Target, sirohydrochlorin nickelochelatase from Methanomicrobium (possibly a single domain): MSKTGFLLVGHGSTKPYNKQLIENTAKLIAQKEKDYIVKCAFMENSTPSIPEIIDTFRSEDIDKMLVVPLFLARGVHIDVDIPEILGIPECGHKGTFKTAKGEVPLVFASPIGDNPMLADLMISSAKNALKEYL

Starting nanobody, numbered sequentially along the chain: DVQLQESGGGSVQAGGSLTLSCTASGLTLKYRNVGWYRQAPGKERELIATISAIDSTNYKDSVQGRFIITRDNTGDNTKSTVTLQMNRLKPEDTAVYYCNTRRPSLGTETWGQGTRVTVSS

Backbone model:
């Protein structure tokens, strides 16, 4: 059974923390979803970039390619830059991806956005801060 | 300074072929979105072919199946050439052809000077 390519995209930073977060998240995704082949990419300052790593999926046995941004909200990277890199329309989400076995669908996911779980995460952070620093 | 340079233009009879090339100085075209545009006399510049940073290609209907955009990447991002192979040329393809690359998040866009293609009947 063919797997799904999963490229988790972070913003990147000159500091190590964004990269560490993205890589740890990708590791957790791979543990939870055995049918995903999970790799990481970054928009700025961290390696690899989307073009640098996405070619490594072309030799994998995948039947679709997901590009998933670990971003909170829409912005120029979401609406313009990543779509342009992927060769899909501005604000677009659907394209194609060439593999060694042929073309498969490419899907660009939305950012986290208005997700109720964000409130849970913010409350958790607040509770942890009160416990640790108050 | 960043510049793009087109080459390969010229005159050809209808049915013929030409190959245009786009190279850059001051930046690399590896991992960049590159577009070919053309402008016929008295007309607006039109996008005819693109190659994305991940080598996804798109074509305007009027050139689909006749024109092929490709990228030849060489080594450590120091050289890349984007090529437009133009086949089965028609008089309607007569125009000045430009290559372009841009980084919208950085507010940058770079154009070449253009190369003339003339297709006679």
């Amino acid at each position: 059974m063919s797997k799904t390519g999963f490229l988790l995209v972070g913003h990147g930073s000159t500091k190590p923390y964004n990269k560490q977060l993205i890589e740890n998240t990708a590791k957790l995704i791979a543990q939870k979803e055995k049918d995903y082949i999970v790799k990481c990419a970054f928009m700025e300052n961290s390696t690899p970039s989307i073009p640098e790593i996405i070619d490594t999926f072309r030799s994998e046995d995948i039947d679709k390619m997901l590009v998933v941004p670990l971003f909170l909200a829409r912005g120029v990277h979401i609406d313009v830059d990543i779509p342009e890199i992927l060769g899909i329309p501005e604000c677009g989400h659907k394209g194609t991806f060439k593999t060694a076995k042929g073309e498969v669908p490419l899907v660009f996911a939305s950012p986290i956005g208005d997700n109720p779980m964000l409130a849970d995460l913010m409350i958790s952070s607040a509770k942890n801060a009160l416990k640790e620093y108050l | 300074d960043v510049q793009l340079q087109e080459s390969g233009g010229g005159s050809v009879q209808a049915g013929g072929s030409l190959t245009l090339s786009c190279t850059a100085s001051g930046l690399t075209l590896k991992y960049r979105n590159v577009g070919w545009y053309r402008q016929a006399p008295g007309k607006e510049r039109e996008l005819i072919a693109t190659i994305s940073a991940i080598d996804s290609t798109n074509y305007k209907d009027s050139v689909q199946g006749r024109f092929i955009i490709t990228r030849d990447n060489t080594g450590d991002n120091t050289k890349s050439t984007v090529t437009l192979q133009m086949n089965r040329l028609k008089p309607e393809d007569t125009a000045v052809y430009y290559c372009n690359t841009r980084r919208p998040s950085l507010g940058t866009e770079t154009w070449g000077q253009g190369t003339r293609v003339t297709v006679s009947s």

The site was largely helical. It combined a hydrophobic patch (target Pro51, Ile54, Ile85 and Leu86), met by the nanobody's CDR2 loop, with an acidic one (target Asp81 and Glu84), met by CDR3 and part of CDR1. All structures and binding effects described here were computed, and none was measured. Every swap was in the binder, and each variant was compared with the parent, the best design up to that point.

## Variant 1

Ser52→Ala with Leu106→Thr was predicted to destabilize the complex. The CDR2 serine had hydrogen-bonded to the backbone of target Ile85, whereas alanine, lacking a hydroxyl, only grazed the target. Position 106 in CDR3 made no lasting contact either way, but neighbouring Ser105 lost a hydrogen bond to target Asp81. Neither swap could be blamed individually.

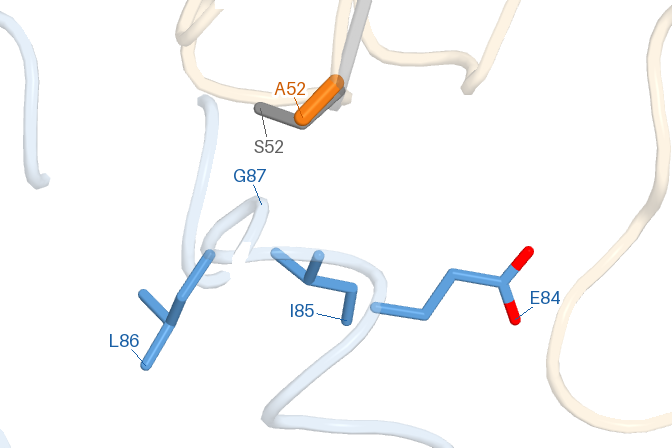
Ser52→Ala beside target Glu84 to Gly87, with the old side chain gray, the new one orange and target residues blue. These views use one predicted model apiece and draw its polar contacts as dashes; only those that persist from model to model count as bonds in the text.

## Variant 2

Pro104→Leu and Ser105→Pro, in CDR3, were predicted to be tolerated, with little net change. Leucine kept the old proline's contact with target Glu84 but not Val80. Pro105 traded serine's hydrogen bonds to target Asp81 for packing against Glu44, His77 and Asp81, which may have compensated. The starting design remained the parent.

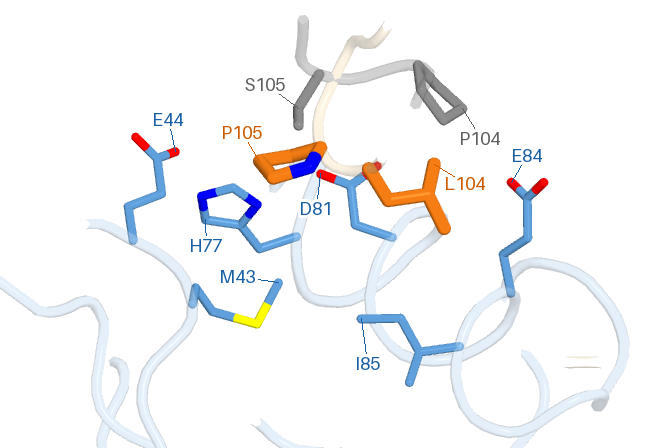
Pro104→Leu and Ser105→Pro near target Glu44, His77, Asp81 and Glu84, with the old binder superimposed on the new pose.

## Variant 3

With Ser52→His, Ala53→Trp and Ile54→Phe, computed binding fell sharply. No reliable docking emerged. In the parent, Ala53 lay against target Pro51 and Ile85, while binder Ile54 contacted the whole hydrophobic patch and made backbone hydrogen bonds to target Arg58 and Ile85. Three bulky rings probably crowded this close fit.

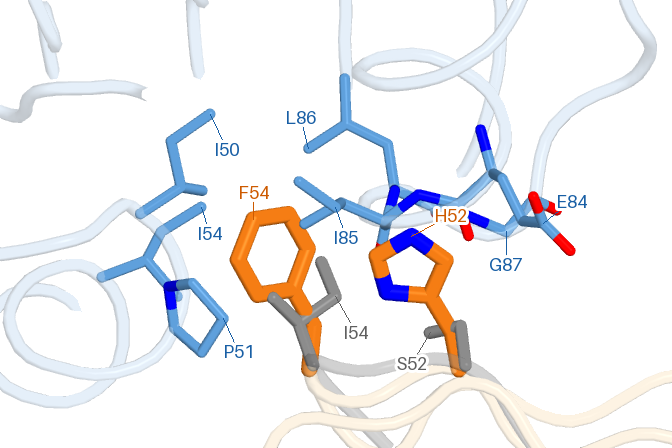
Ile54→Phe and Ser52→His, overlaid on the parent's pose, near target Pro51, Ile54 and Ile85.

## Variant 4

Tyr31→His and Ile54→Val were predicted to be very damaging. The CDR1 tyrosine had rested on target Pro51 and Glu52. Both replacements were smaller and may have supplied too little packing surface, although the model could not place the variant with confidence.

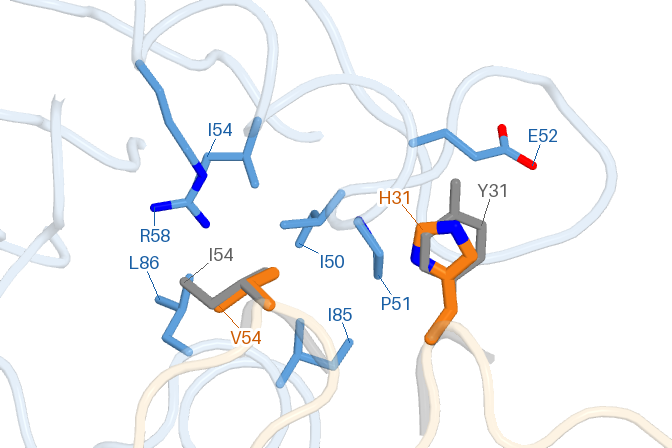
Ile54→Val and Tyr31→His near target Pro51, Glu52, Ile54 and Leu86.

## Variant 5

The modelled interface deteriorated severely with Ile54→Asn, Arg102→Ile and Pro104→Phe. The binding mode became uncertain. Asparagine brought a polar amide to the hydrophobic patch, and isoleucine could not reproduce the salt bridge from CDR3 Arg102 to target Glu84. These likely costs obscured any effect of the phenylalanine.

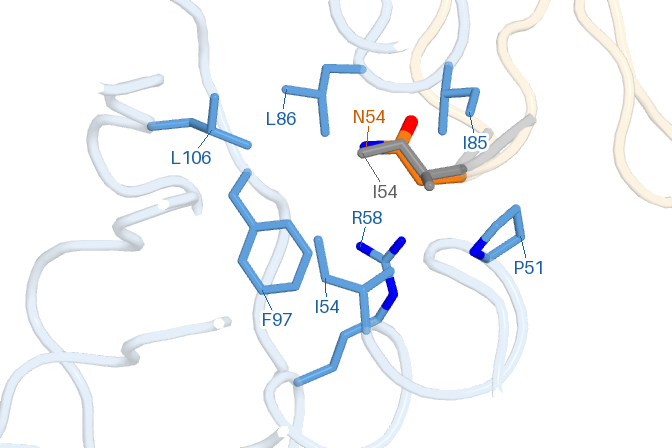
Ile54→Asn, overlaid on the parent's pose, near target Ile54, Ile85 and Leu86.

## Variant 6

Tyr31→Ser, Ile54→Asp, Thr57→Tyr and Ser105→Gly gave a variant far inferior by the score. It found no convincing pose. Binder Thr57 had made no persistent contact, but the other swaps removed an aromatic ring, a hydrogen-bonding hydroxyl and a hydrophobic side chain. Burying aspartate among nonpolar residues would be especially costly.

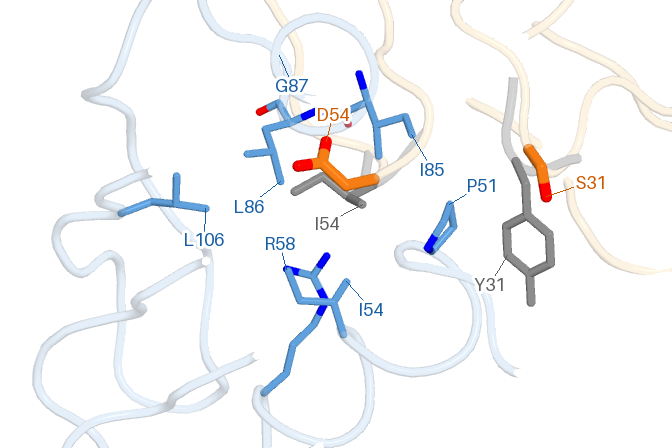
Ile54→Asp and Tyr31→Ser, overlaid on the parent's pose, near target Pro51, Ile54 and Leu86.

## Variant 7

Tyr31→Phe, Asn33→Leu and Ile54→Phe were predicted to destabilize the complex greatly. No dependable arrangement was found. Leucine could not replace the hydrogen bond from CDR1 Asn33 to target Glu84, and a flat ring may have fitted poorly where branched isoleucine had sat.

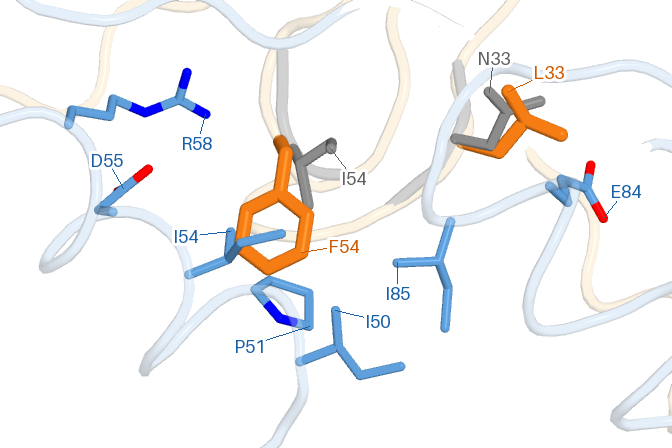
Ile54→Phe and Asn33→Leu, overlaid on the parent's pose, near target Ile54, Glu84 and Ile85.

## Variant 8

With Thr28→Asp, Asn33→Thr and Ser56→Asn, computed binding went up. Thr33 still packed on target Glu84 but hydrogen-bonded to its backbone instead. In CDR2, where Ser56 had only brushed target Leu86 and Gly87, the longer asparagine bonded to the backbones of Leu86 and Thr96. Position 28 stayed clear of the target, and binder Ile54 lost contact with target Pro51. The new hydrogen bonds plausibly explained the gain, and this variant became the parent.

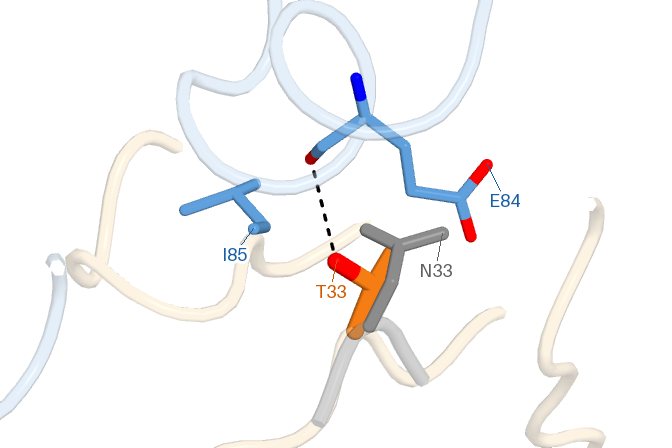
Asn33→Thr beside target Glu84 and Ile85.

## Variant 9

Ser52→Asn, Ile54→Leu and Pro104→Ile were predicted to be highly damaging. The pose was left unresolved. Leucine is as hydrophobic as isoleucine but branches further from the backbone, so shape may have mattered. Changes to the serine's bond with target Ile85 or the proline's packing on Val80 and Glu84 could also have contributed.

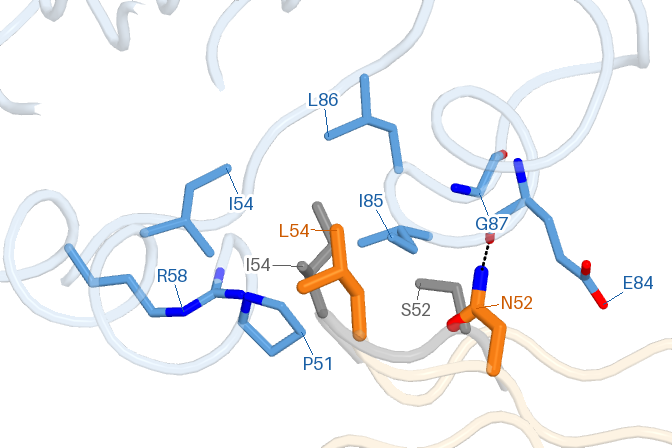
Ile54→Leu and Ser52→Asn near target Ile54, Ile85, Leu86 and Gly87.

## Variant 10

After Tyr31→Phe, Ile54→Phe and Arg102→Ser, the modelled interface deteriorated drastically. Docking was unreliable. Short, neutral serine could not form arginine's salt bridge to target Glu84, and phenylalanine again altered the shape offered to the hydrophobic patch.

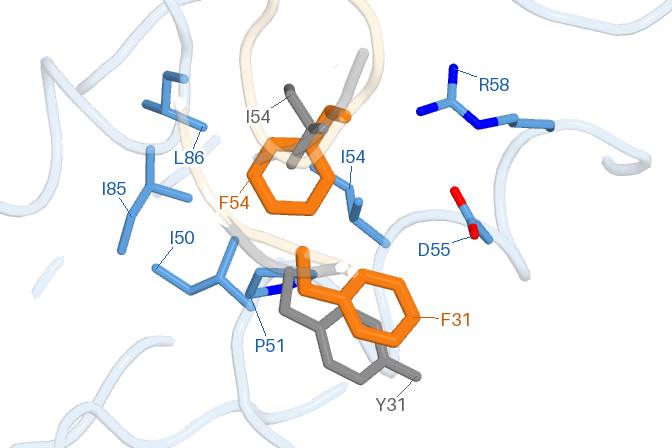
Ile54→Phe and Tyr31→Phe, overlaid on the parent's pose, near target Pro51, Ile54 and Ile85.

## Variant 11

Tyr31→Thr, Ala53→Leu, Ile54→Pro and Asn58→Arg sent computed binding steeply down. No credible complex resulted. Proline lacks a backbone NH, so it may have broken the main-chain pairing with target Ile85. The swaps also put at risk the packing on target Pro51 and the hydrogen bond from CDR2 Asn58 to the target's Gly87 backbone.

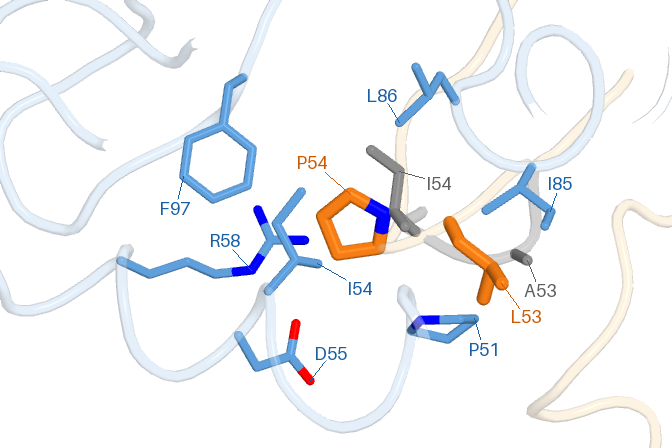
Ile54→Pro and Ala53→Leu, overlaid on the parent's pose, near target Pro51, Arg58 and Ile85.

## Variant 12

Ser52→Ala with Arg103→Asp was predicted to be advantageous. Alanine again gave up the hydrogen bond to target Ile85, and CDR3 position 103 had no stable contact before or after. Nearby, however, Arg102 added a salt bridge to target Asp81, and Pro104 shifted from Val80 and Glu84 towards Asp81. Binder Asn56 exchanged its bond to the Leu86 backbone for a second to target Thr96.

Since Ser52→Ala had also appeared in the inferior variant 1, its effect could not be read apart from its companions. The benefit may have come indirectly, through repositioning of CDR3. Both swaps were carried forward.

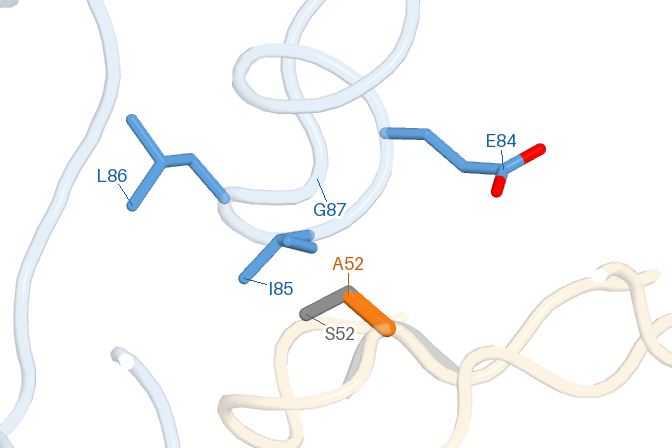
Ser52→Ala beside target Glu84, Ile85, Leu86 and Gly87.

## Variant 13

The combination of Asn56→Glu, Pro104→Asp and Ser105→Gly was much inferior by the score. Its placement was uncertain. Pro104 had packed on target Asp81 and Ile85, so aspartate there would probably meet charge repulsion. Asn56's hydrogen bonds to target Thr96 and Ser105's contact with target Glu44 were also at stake.

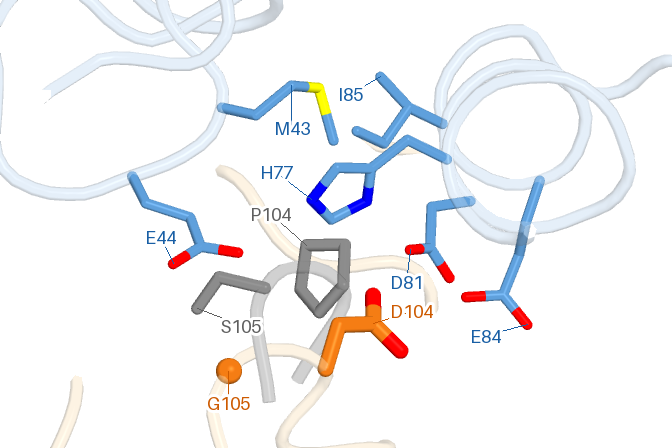
Pro104→Asp and Ser105→Gly, overlaid on the parent's pose, near target Glu44, Asp81 and Ile85.

## Variant 14

Thr33→Gly and Arg102→Leu were predicted to destabilize the complex severely. The model settled on no clear pose. Glycine removed the side chain resting on target Glu84, and leucine could form neither salt bridge, to Asp81 or Glu84. This suggested that the acidic patch mattered even with binder Ile54 intact.

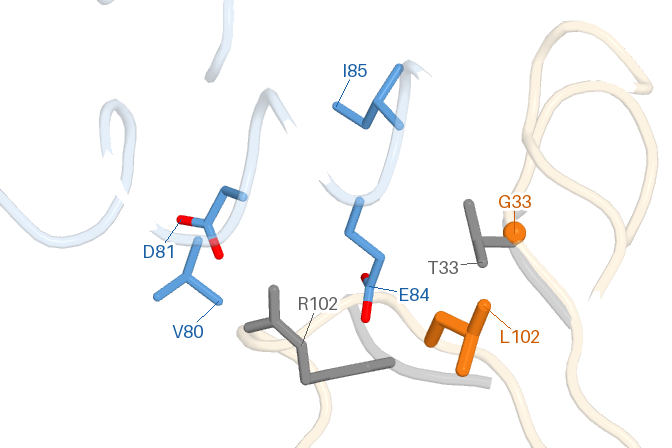
Arg102→Leu and Thr33→Gly, overlaid on the parent's pose, near target Asp81 and Glu84.

## Variant 15

Computed binding dropped heavily with Tyr31→Asn, Thr33→Ser, Ile54→Gln and Arg102→Ala. No trustworthy structure of the complex emerged. Polar amides replaced two packing side chains while alanine removed the charge facing target Asp81 and Glu84, probably undermining both patches.

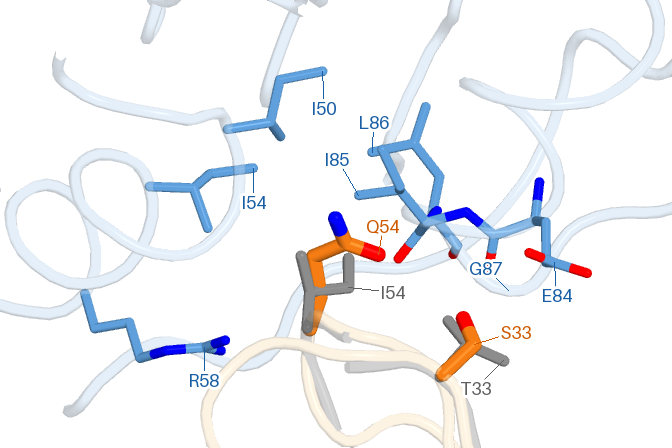
Ile54→Gln and Thr33→Ser, overlaid on the parent's pose, near target Ile54, Glu84 and Ile85.

## Variant 16

Ala53→Pro with Asn56→Lys was predicted to be strongly damaging. Proline kept alanine's contacts with target Pro51 and Ile85, but lysine merely lay against Gly87, without asparagine's bonds to Thr96. Binder Arg102 and Pro104 both lost target Asp81, and Thr33's bond moved from the Glu84 backbone to its side chain. The lost polar contacts were a plausible cause.

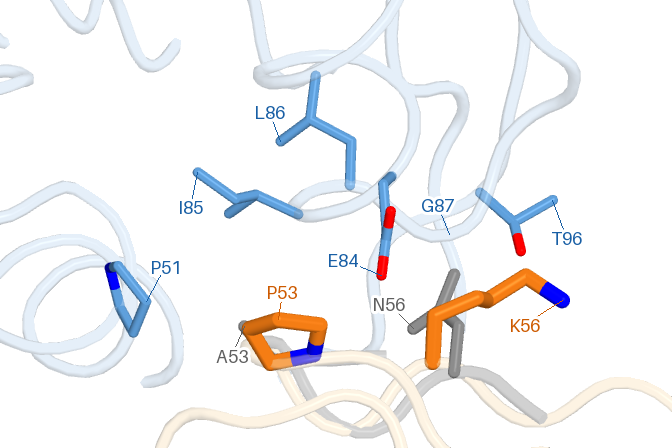
Ala53→Pro and Asn56→Lys near target Pro51, Ile85, Gly87 and Thr96.

## Variant 17

With Ala53→Leu, Asp55→Ser, Arg102→Asp and Ser105→Asp, the modelled interface deteriorated greatly. The binder could not be positioned reliably. The new CDR3 aspartates would face target Glu44, Asp81 and Glu84, probably turning attraction into repulsion. Leucine may have crowded target Pro51 and Ile85, whereas binder Asp55 had only skimmed target Lys98.

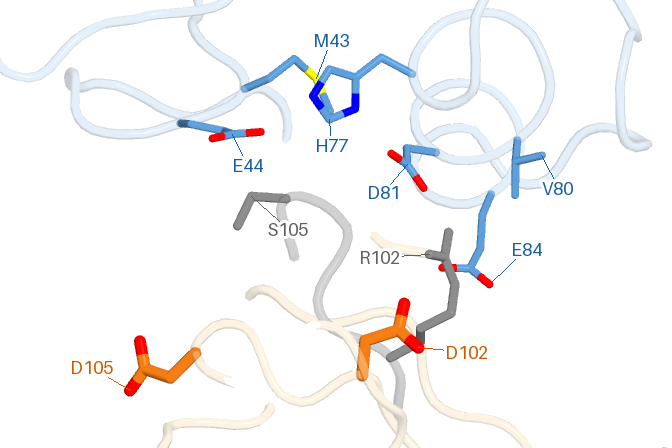
Arg102→Asp and Ser105→Asp, overlaid on the parent's pose, near target Glu44, Asp81 and Glu84.

## Variant 18

Thr57→Ile, Pro104→Phe, Leu106→Thr and Glu109→Gln were predicted to stabilize the complex. Phenylalanine kept proline's contacts with target Asp81 and Ile85 and also reached Met43 and His77. The other three positions made no sustained contact before or after, and binder Asn56 lost its bond to the side chain of target Thr96. Broader packing by the ring was the likeliest explanation, though it was not tested alone, and the same swap had not rescued variant 5. All four swaps were kept.

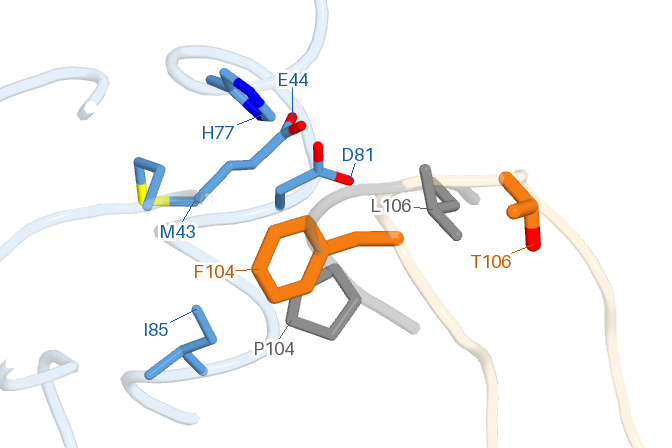
Pro104→Phe and Leu106→Thr, with target Met43, Glu44, His77, Asp81 and Ile85.

## The resulting design

The best design combined the swaps of variants 8, 12 and 18. It was far superior to the start by the score, and its interface was predicted with confidence.

Final sequence: DVQLQESGGGSVQAGGSLTLSCTASGLDLKYRTVGWYRQAPGKERELIATIAAIDNINYKDSVQGRFIITRDNTGDNTKSTVTLQMNRLKPEDTAVYYCNTRDFSTGTQTWGQGTRVTVSS

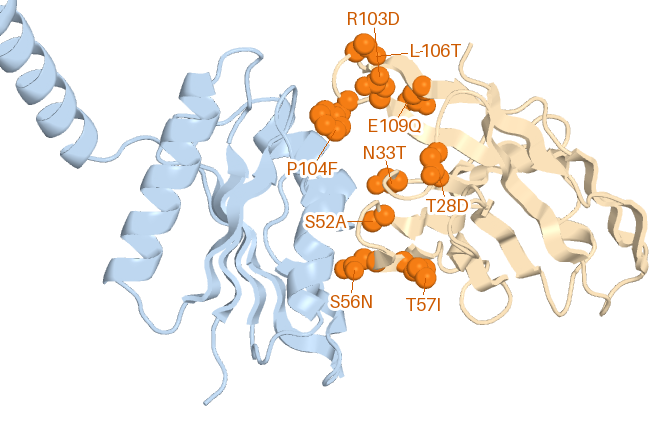
The final complex, with the target pale blue, the binder pale orange and side chains that differ from the start as orange spheres.

At the target's hydrophobic patch, the predictions favored isoleucine at binder position 54, with small Ala53 beside it and both backbones bonded to target Ile85. Every variant replacing that isoleucine fared far worse, although each carried other swaps. Tyr31 covered target Pro51 and Glu52, but was never changed independently of binder Ile54.

At the acidic patch, they favored Arg102 bridging target Asp81 and Glu84, with Thr33 bonded to the Glu84 backbone and aromatic Phe104 reaching Met43 and His77. Neutral amides at binder positions 56 and 58 suited the backbone of target Leu86, Gly87 and Thr96.

The predictions argued against bulk at binder position 53, a different shape or polarity at 54, charge at 56, loss of the positive charge at 102, and acidic side chains directly facing the target's carboxylates.